Interviewer: The target is a glutathione S-transferase N-terminal domain-containing protein from Bdellovibrionota.

Target sequence: MKKLELYFFPQCPYCQIVESALRVTGLENSVTYYDIHDEPHRKEELIKMTGRGTVPCLVIDGKPMHESRDIADWLHKYAKEIAHGGDQVSGN

Starting minibinder: SDEDFYKIFAKYMDEDEIIDFFDEFASFIEKYDFEDFVNAMNERDIKWIKYVLELADYYEEEAKKKGNKKLLEIAKELKKLLKELLKRLN

Modelled complex:
Amino acid sequence: MKKLELYFFPQCPYCQIVESALRVTGLENSVTYYDIHDEPHRKEELIKMTGRGTVPCLVIDGKPMHESRDIADWLHKYAKEIAHGGDQVSGN
Amino acid sequence: SDEDFYKIFAKYMDEDEIIDFFDEFASFIEKYDFEDFVNAMNERDIKWIKYVLELADYYEEEAKKKGNKKLLEIAKELKKLLKELLKRLN
Repeated sequence: MKKLELYFFPQCPYCQIVESALRVTGLENSVTYYDIHDEPHRKEELIKMTGRGTVPCLVIDGKPMHESRDIADWLHKYAKEIAHGGDQVSGN
Repeated sequence: SDEDFYKIFAKYMDEDEIIDFFDEFASFIEKYDFEDFVNAMNERDIKWIKYVLELADYYEEEAKKKGNKKLLEIAKELKKLLKELLKRLN
């Protein structure tokens, strides 16, 4: 399983798409959520890591991915890979 | 409380940015069967979808006033998708 960290804030429209994508793919509990408004030091981390403070940003095994459309597409593919590679996730 | 979504959209996004958001949201919805959403979505998702539906209503009327055909078209498309999704979620 990959280490997934999401930089976001709840009122961000594009962040809501990613959160919904995490739920519909079944990955919601596999992600650590960093609210950059609630914890401003998380925004500083994002800027240091990527050169920008834009959200949503999904960090995948330490590699940042911006753009909600790309993130949602990646999550869709990743969820299918896990489901095909392991019956242990759900069984039946 | 989360009451400021309207103010965020209206204050910080122009019509081209709204078109882009509506297009992306519609594309996201179309990626999955509605049954996938019914099985996965929670009360926060439903509240968000209802909020976006209200926003699409608002921007449909703005597009009519301004003659913005692209905004009108995507707002109508998204409204249709979200109404159907909400019908199945409830």

Designer: All structures here, and all judgments that binding rises, falls or holds steady, are computed rather than measured.

Interviewer: The first round is p.Met13Trp, at a binder loop residue that only grazes target Pro13 and Tyr14. Does it make a weaker binder?

Designer: Not weaker; the prediction is stronger, in fact. Tryptophan settles against both residues, probably because its broad ring system reaches surfaces that methionine only skims. This design becomes the template, the best so far, on which further mutations are made.

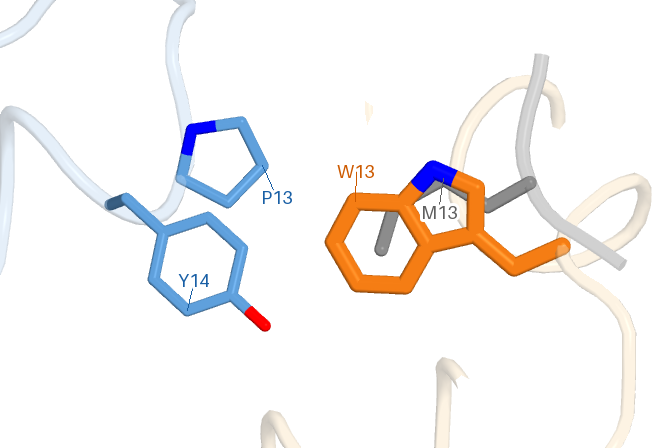
The p.Met13Trp site beside target Pro13 and Tyr14, with the old side chain gray, the new one orange and target residues blue. Only one of the repeated predictions is pictured each time, with dashes for its possible hydrogen bonds; only those that persist from model to model count as bonds in the text.

Interviewer: In the binder's first helix, Tyr6 touches target Gln11 and hydrogen-bonds to Gln16 and the Pro10 backbone. Would p.Tyr6Lys leave it binding any differently?

Designer: Essentially no differently, as modelled. Lysine makes no lasting target contact, which suggests the tyrosine's interactions are dispensable. The template stays.

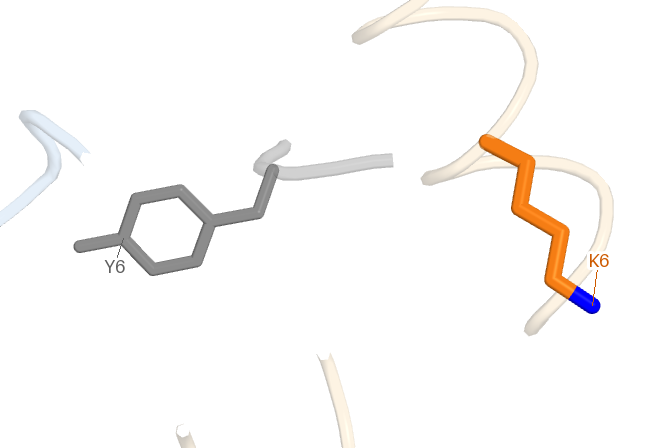
The p.Tyr6Lys site, with the old binder overlaid on the new pose and no target residue close enough to draw.

Interviewer: Phe28, in the binder's second helix, lies against target Ile17, Ser20, Ala21 and Val24. Does binding get worse or better with p.Phe28Met?

Designer: Much worse, according to the prediction, and the binder can no longer be placed reliably. Methionine is hydrophobic too, so this largely nonpolar patch may need the shape of a flat, rigid ring.

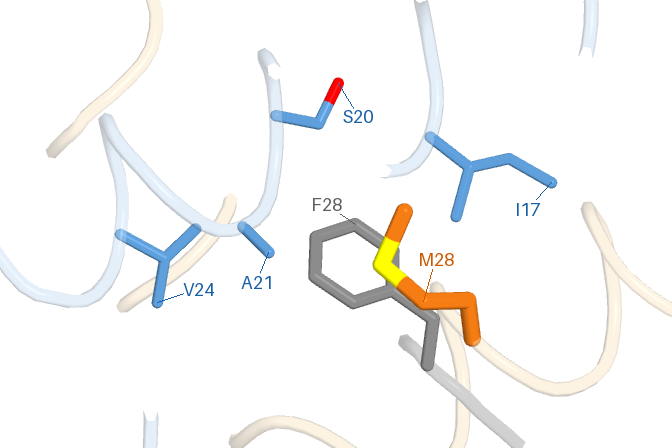
The p.Phe28Met site with target Ile17, Ser20, Ala21 and Val24.

Interviewer: Ala40, in the binder's third helix, touches target Val24. Is p.Ala40Leu affinity-enhancing, affinity-reducing or affinity-neutral?

Designer: Strongly affinity-reducing, as computed. Leucine still touches Val24, so the contacts alone don't explain the drop. Possibly the space is too tight for a larger side chain.

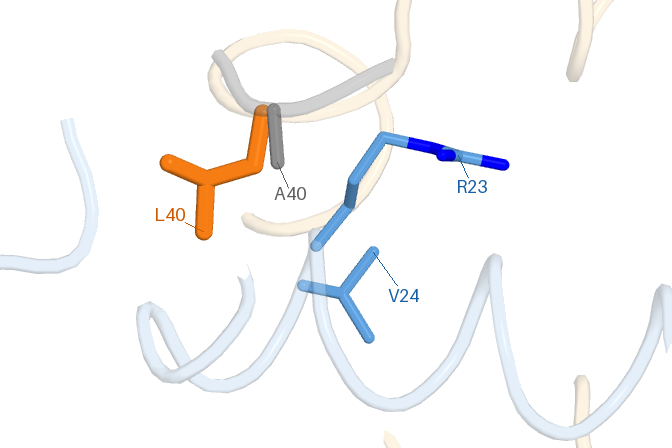
The p.Ala40Leu site with target Arg23 and Val24.

Interviewer: Next, p.Phe28Tyr adds a hydroxyl to the binder ring on the target's Ile17-to-Val24 patch. Is that a worse binder than the template?

Designer: Yes, it is predicted to bind far worse. Tyrosine keeps target Ile17 and Ala21, reaches Ala72 and hydrogen-bonds to His76, but leaves Ser20 and Val24. Binder Tyr32 also loses Val24. Accommodating the hydroxyl seems to pull the ring out of position, so being aromatic is not enough.

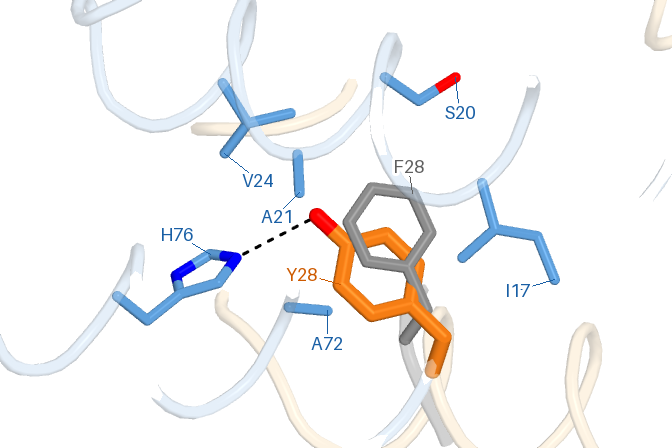
The p.Phe28Tyr site with target Ile17, Ser20, Ala21, Val24, Ala72 and His76.

Interviewer: And p.Phe28Gln, replacing that same ring with an amide? Is it worth pursuing for binding?

Designer: No, its computed binding is far worse, with no dependable arrangement of the complex. All three substitutions point to a site that wants phenylalanine's shape and nonpolar character together.

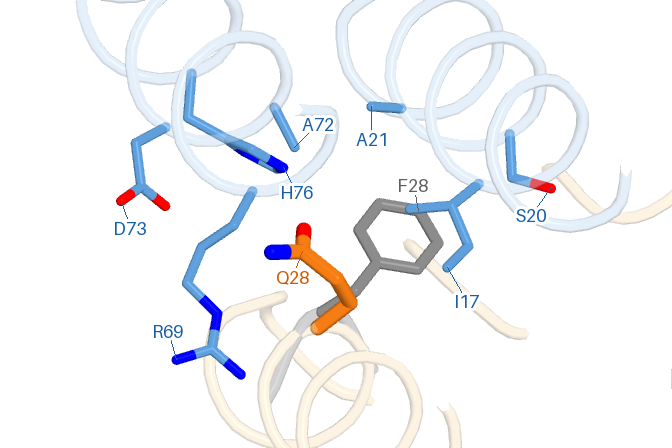
The p.Phe28Gln site with target residues including Ile17, Ser20, Ala21 and His76.

Interviewer: Binder Lys31, in the second helix, forms a salt bridge with target Asp73 and rests against His76. Does p.Lys31Tyr weaken binding?

Designer: Yes, the predicted weakening is large. Tyrosine still touches His76 and hydrogen-bonds to Asp73, but the charge pair is gone, as is binder Tyr32's hydrogen bond to His76. A neutral ring is apparently a poor substitute for a flexible, positive side chain here.

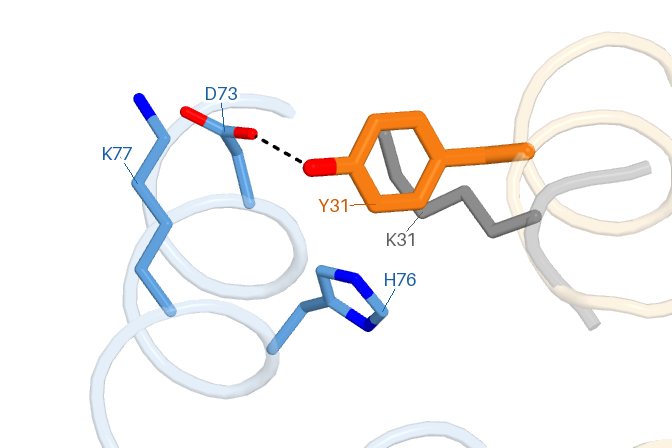
The p.Lys31Tyr site with target Asp73, His76 and Lys77.

Interviewer: On the same binder helix, Glu24 touches target Tyr14, Ile17, Ser68 and Arg69, hydrogen-bonding to Ser68 and the Arg69 backbone. Would p.Glu24Leu change binding?

Designer: Yes, it is expected to bind much more weakly, and its placement becomes uncertain. Leucine cannot accept those hydrogen bonds, which probably help anchor the helix.

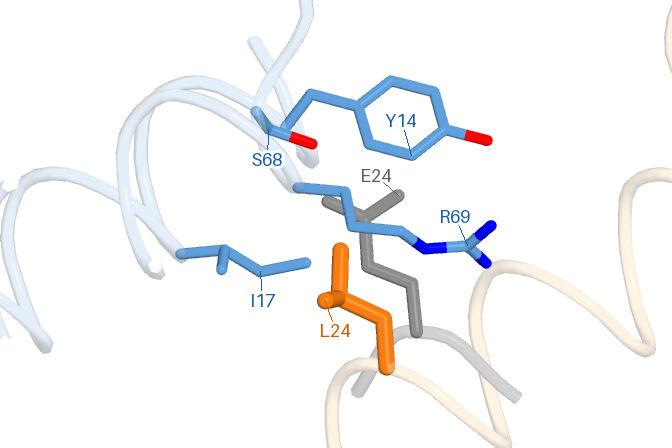
The p.Glu24Leu site with target Tyr14, Ile17, Ser68 and Arg69.

Interviewer: Asp33 sits in a binder loop without lasting target contact. Is binding worse or better with p.Asp33Glu?

Designer: Most likely neither, by the prediction. Glutamate keeps the charge and also stays clear of the target. Binder Met41 loses touch with target Ser20 and Val24, at no evident cost. We keep the template.

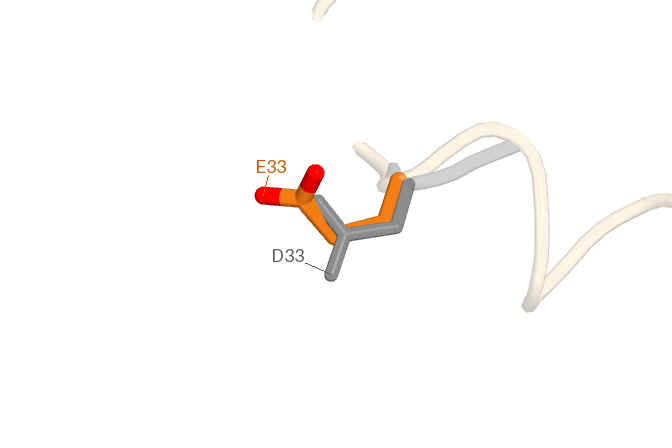
The p.Asp33Glu site, with no target residue near enough to draw.

Interviewer: Asp45, in the binder's fourth helix, hydrogen-bonds to target Ser20 and makes a salt bridge with Arg23. How would you categorise p.Asp45Glu?

Designer: Markedly affinity-reducing in the model. Glutamate retains both interactions, but elsewhere binder Phe5, Phe28 and Tyr32 lose, respectively, contact with target Gln11, contact with Val24 and the hydrogen bond to His76. The extra methylene may shift the whole binder. The same swap that is tolerated away from the target is costly here.

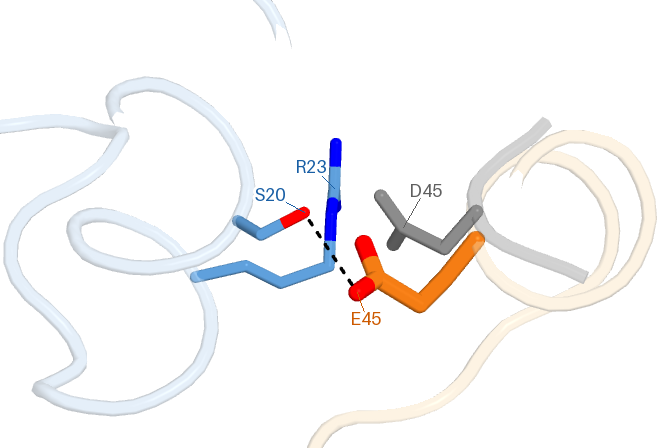
The p.Asp45Glu site with target Ser20 and Arg23.

Interviewer: In the template, loop residue Met41 leans on target Ser20 and Val24. Is the binder worse after p.Met41Gln?

Designer: No, predicted binding is about the same, so the template stands. Glutamine only brushes those residues, suggesting that methionine contributes little. Binder Phe28 and Tyr32 lose the same contacts as in the previous round, so those losses alone cannot explain a drop.

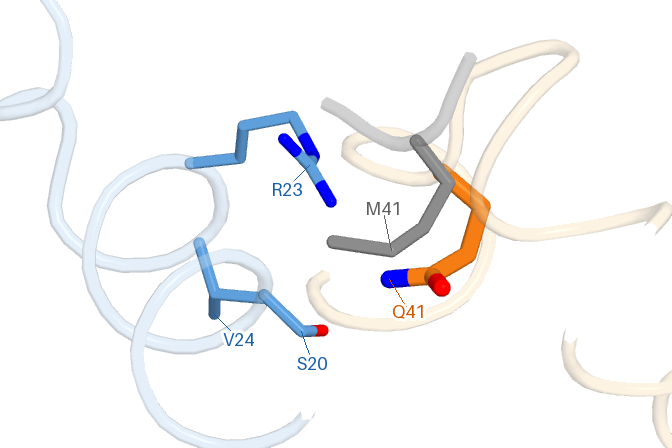
The p.Met41Gln site with target Ser20, Arg23 and Val24.

Interviewer: With p.Ala40Gly, the binder loses the methyl group facing target Val24. Is that worth pursuing?

Designer: No, it is modelled as binding far worse, without a trustworthy docked position. Glycine removes the side-chain contact and may loosen the helix. Since leucine also fares badly, alanine seems to be the size that fits.

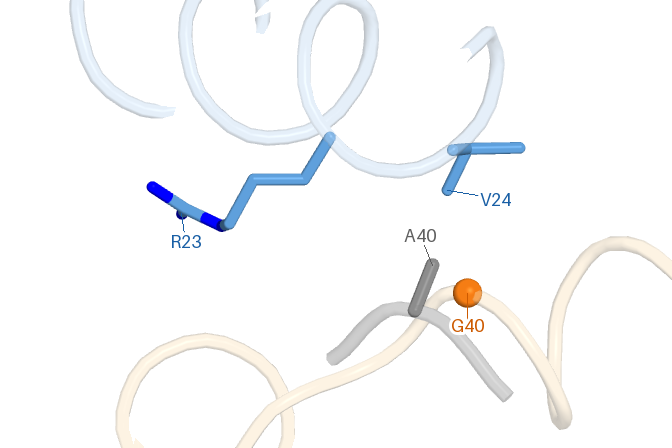
The p.Ala40Gly site with target Arg23 and Val24.

Interviewer: Then p.Glu24Arg reverses the charge of the binder residue bonded to target Ser68 and the Arg69 backbone. Does that make a weaker binder?

Designer: Yes, a much weaker one by prediction, and no convincing complex emerges. Arginine cannot replace glutamate as a hydrogen-bond acceptor, and it presumably brings unwelcome bulk and positive charge beside target Arg69.

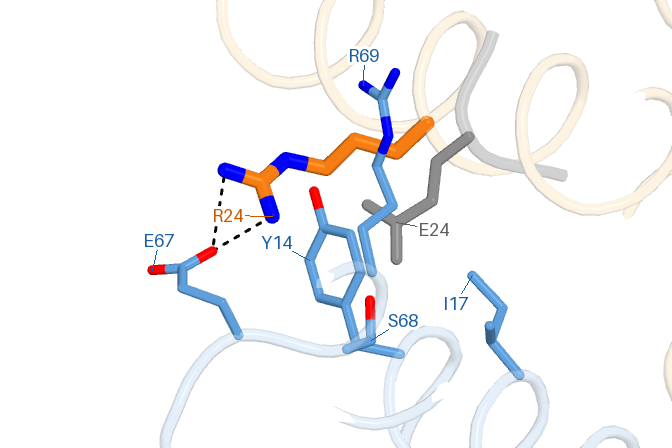
The p.Glu24Arg site with target Tyr14, Ile17, Glu67, Ser68 and Arg69.

Interviewer: Would p.Glu24Gln, which keeps the shape but removes the charge at that site, bind any differently from the template?

Designer: Yes, more weakly as computed, though the drop is smaller than with leucine or arginine. Glutamine preserves the hydrogen bonds to target Ser68 and the Arg69 backbone but loses contact with Ile17. I infer that the bonds hold the pose and the negative charge strengthens them.

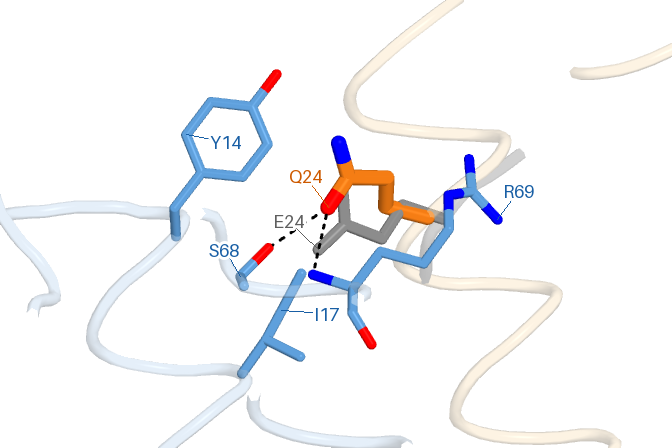
The p.Glu24Gln site with target Tyr14, Ile17, Ser68 and Arg69.

Interviewer: Phe37, in the binder's third helix, also touches target Val24. Does p.Phe37His make binding worse or better?

Designer: Most likely neither; the prediction is level with the template, which stays. Histidine hardly reaches Val24, while binder Ala40 picks up target Arg23. This ring appears far less important than binder Phe28.

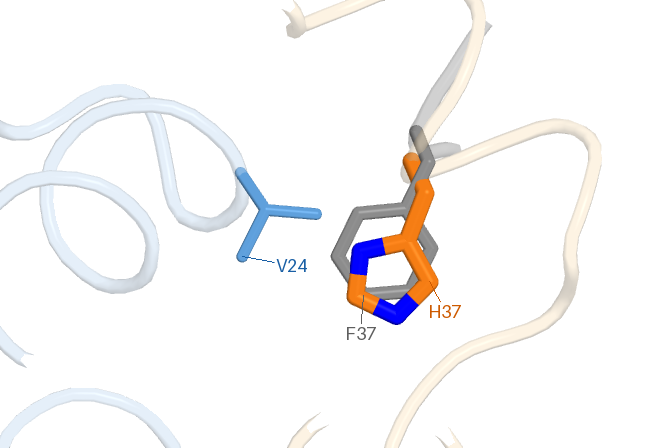
The p.Phe37His site with target Val24.

Interviewer: Phe21, in the binder's second helix, nestles against target Pro13, Tyr14 and Ile17. Which category does p.Phe21Trp fall into?

Designer: Affinity-reducing, by a wide computed margin. Tryptophan keeps those neighbours and even hydrogen-bonds to the Pro13 backbone, but contacts rearrange elsewhere, with binder Phe5 trading target Gln11 for Pro13. The larger ring may disturb an already close fit.

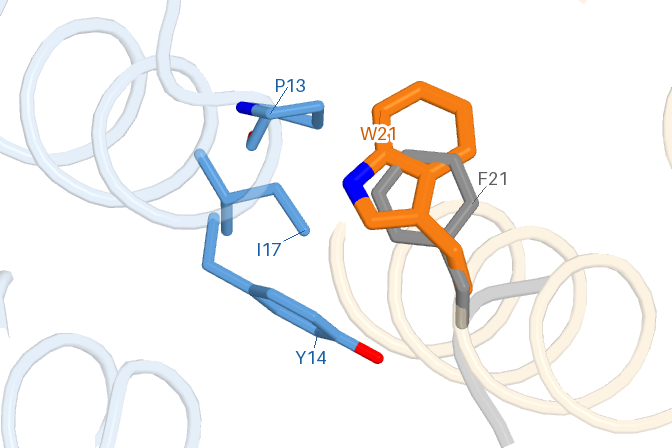
The p.Phe21Trp site with target Pro13, Tyr14 and Ile17.

Interviewer: Binder loop residue Asn42 just skims target Arg23. Is the binder worse after p.Asn42Asp?

Designer: No, it is expected to bind about the same, and the template is kept. Aspartate remains at the fringe of Arg23 without forming a salt bridge. Binder Arg44 gains one with target Glu28 but also approaches the like-charged Arg23, so those effects may cancel.

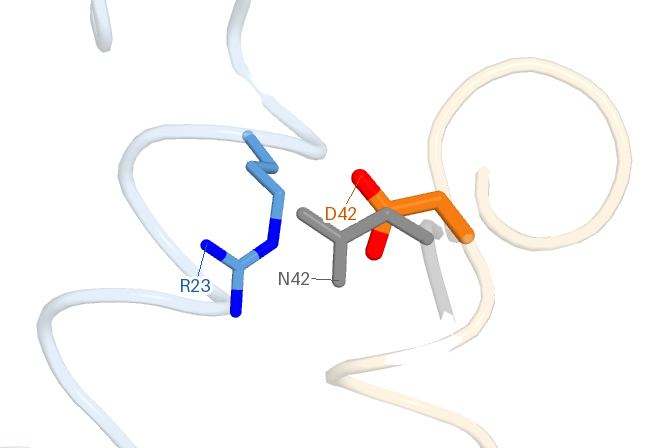
The p.Asn42Asp site with target Arg23.

Interviewer: Tyr32, in a binder loop, covers target Val24, Thr25 and His76, and hydrogen-bonds to His76. Is p.Tyr32His worth pursuing?

Designer: No, predicted binding is worse. Histidine still meets Val24 and His76, but loses Thr25 and the hydrogen bond. The shorter side chain probably cannot span this surface.

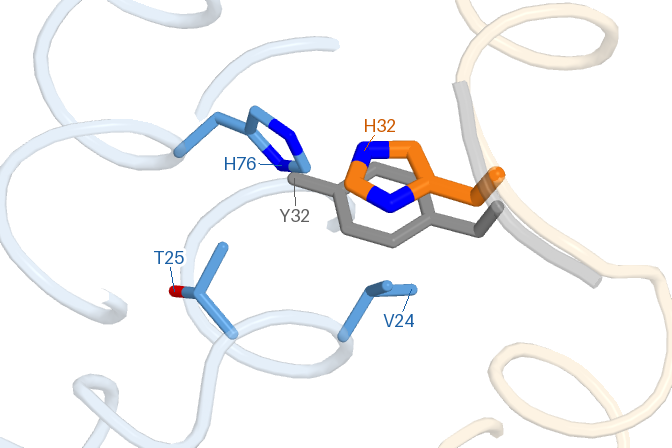
The p.Tyr32His site with target Val24, Thr25 and His76.

Interviewer: Trp48, in the binder's fourth helix, rests against target Pro13 and Gln16. Does p.Trp48Phe make a weaker binder?

Designer: Not weaker; it is predicted to be stronger, and becomes the template. Phenylalanine keeps both contacts, and binder Arg44 gains a hydrogen bond to target Gln16, despite nearing the positive Arg23. The smaller ring may leave room for that bond.

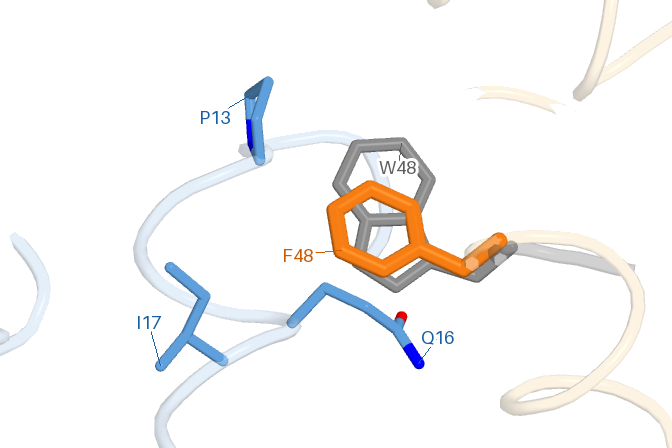
The p.Trp48Phe site with target Pro13, Gln16 and Ile17.

Interviewer: Which design is best overall?

Designer: The one carrying p.Met13Trp/p.Trp48Phe. It has a confidently modelled interface and is predicted to bind far better than the starting design.

Final sequence: SDEDFYKIFAKYWDEDEIIDFFDEFASFIEKYDFEDFVNAMNERDIKFIKYVLELADYYEEEAKKKGNKKLLEIAKELKKLLKELLKRLN

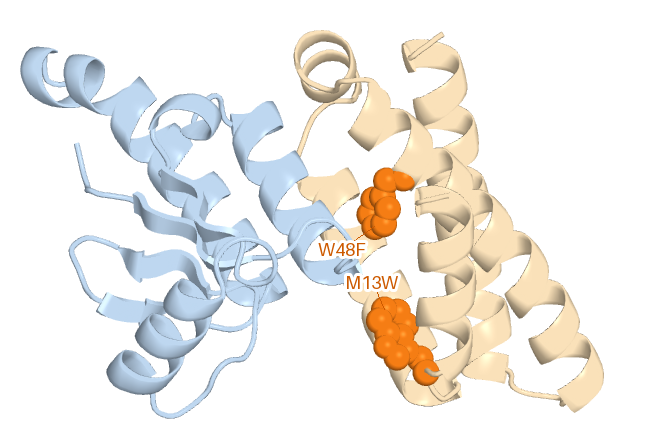
The final complex, with the target pale blue, the binder pale orange and side chains that differ from the start as orange spheres.

Interviewer: So what does this target want from a binder?

Designer: The predictions favor closely fitted rings along the target helix from Pro13 to Thr25. On the binder, that means tryptophan at 13, phenylalanine at 21, 28 and 48, and tyrosine at 32, with a small alanine at 40 facing target Val24.

They also favor precise polar partners: binder Glu24 for target Ser68 and the Arg69 backbone, binder Lys31 for target Asp73, and the short binder Asp45 for target Ser20 and Arg23. Binder positions 6, 33, 37, 41 and 42 tolerate the substitutions tried.

They argue against enlarging binder residues 21, 40 or 45, shrinking 32 or 40, removing the charge at 24 or 31, and replacing Phe28 even with close relatives. In these models, an added hydrogen bond does not make up for a disturbed fit.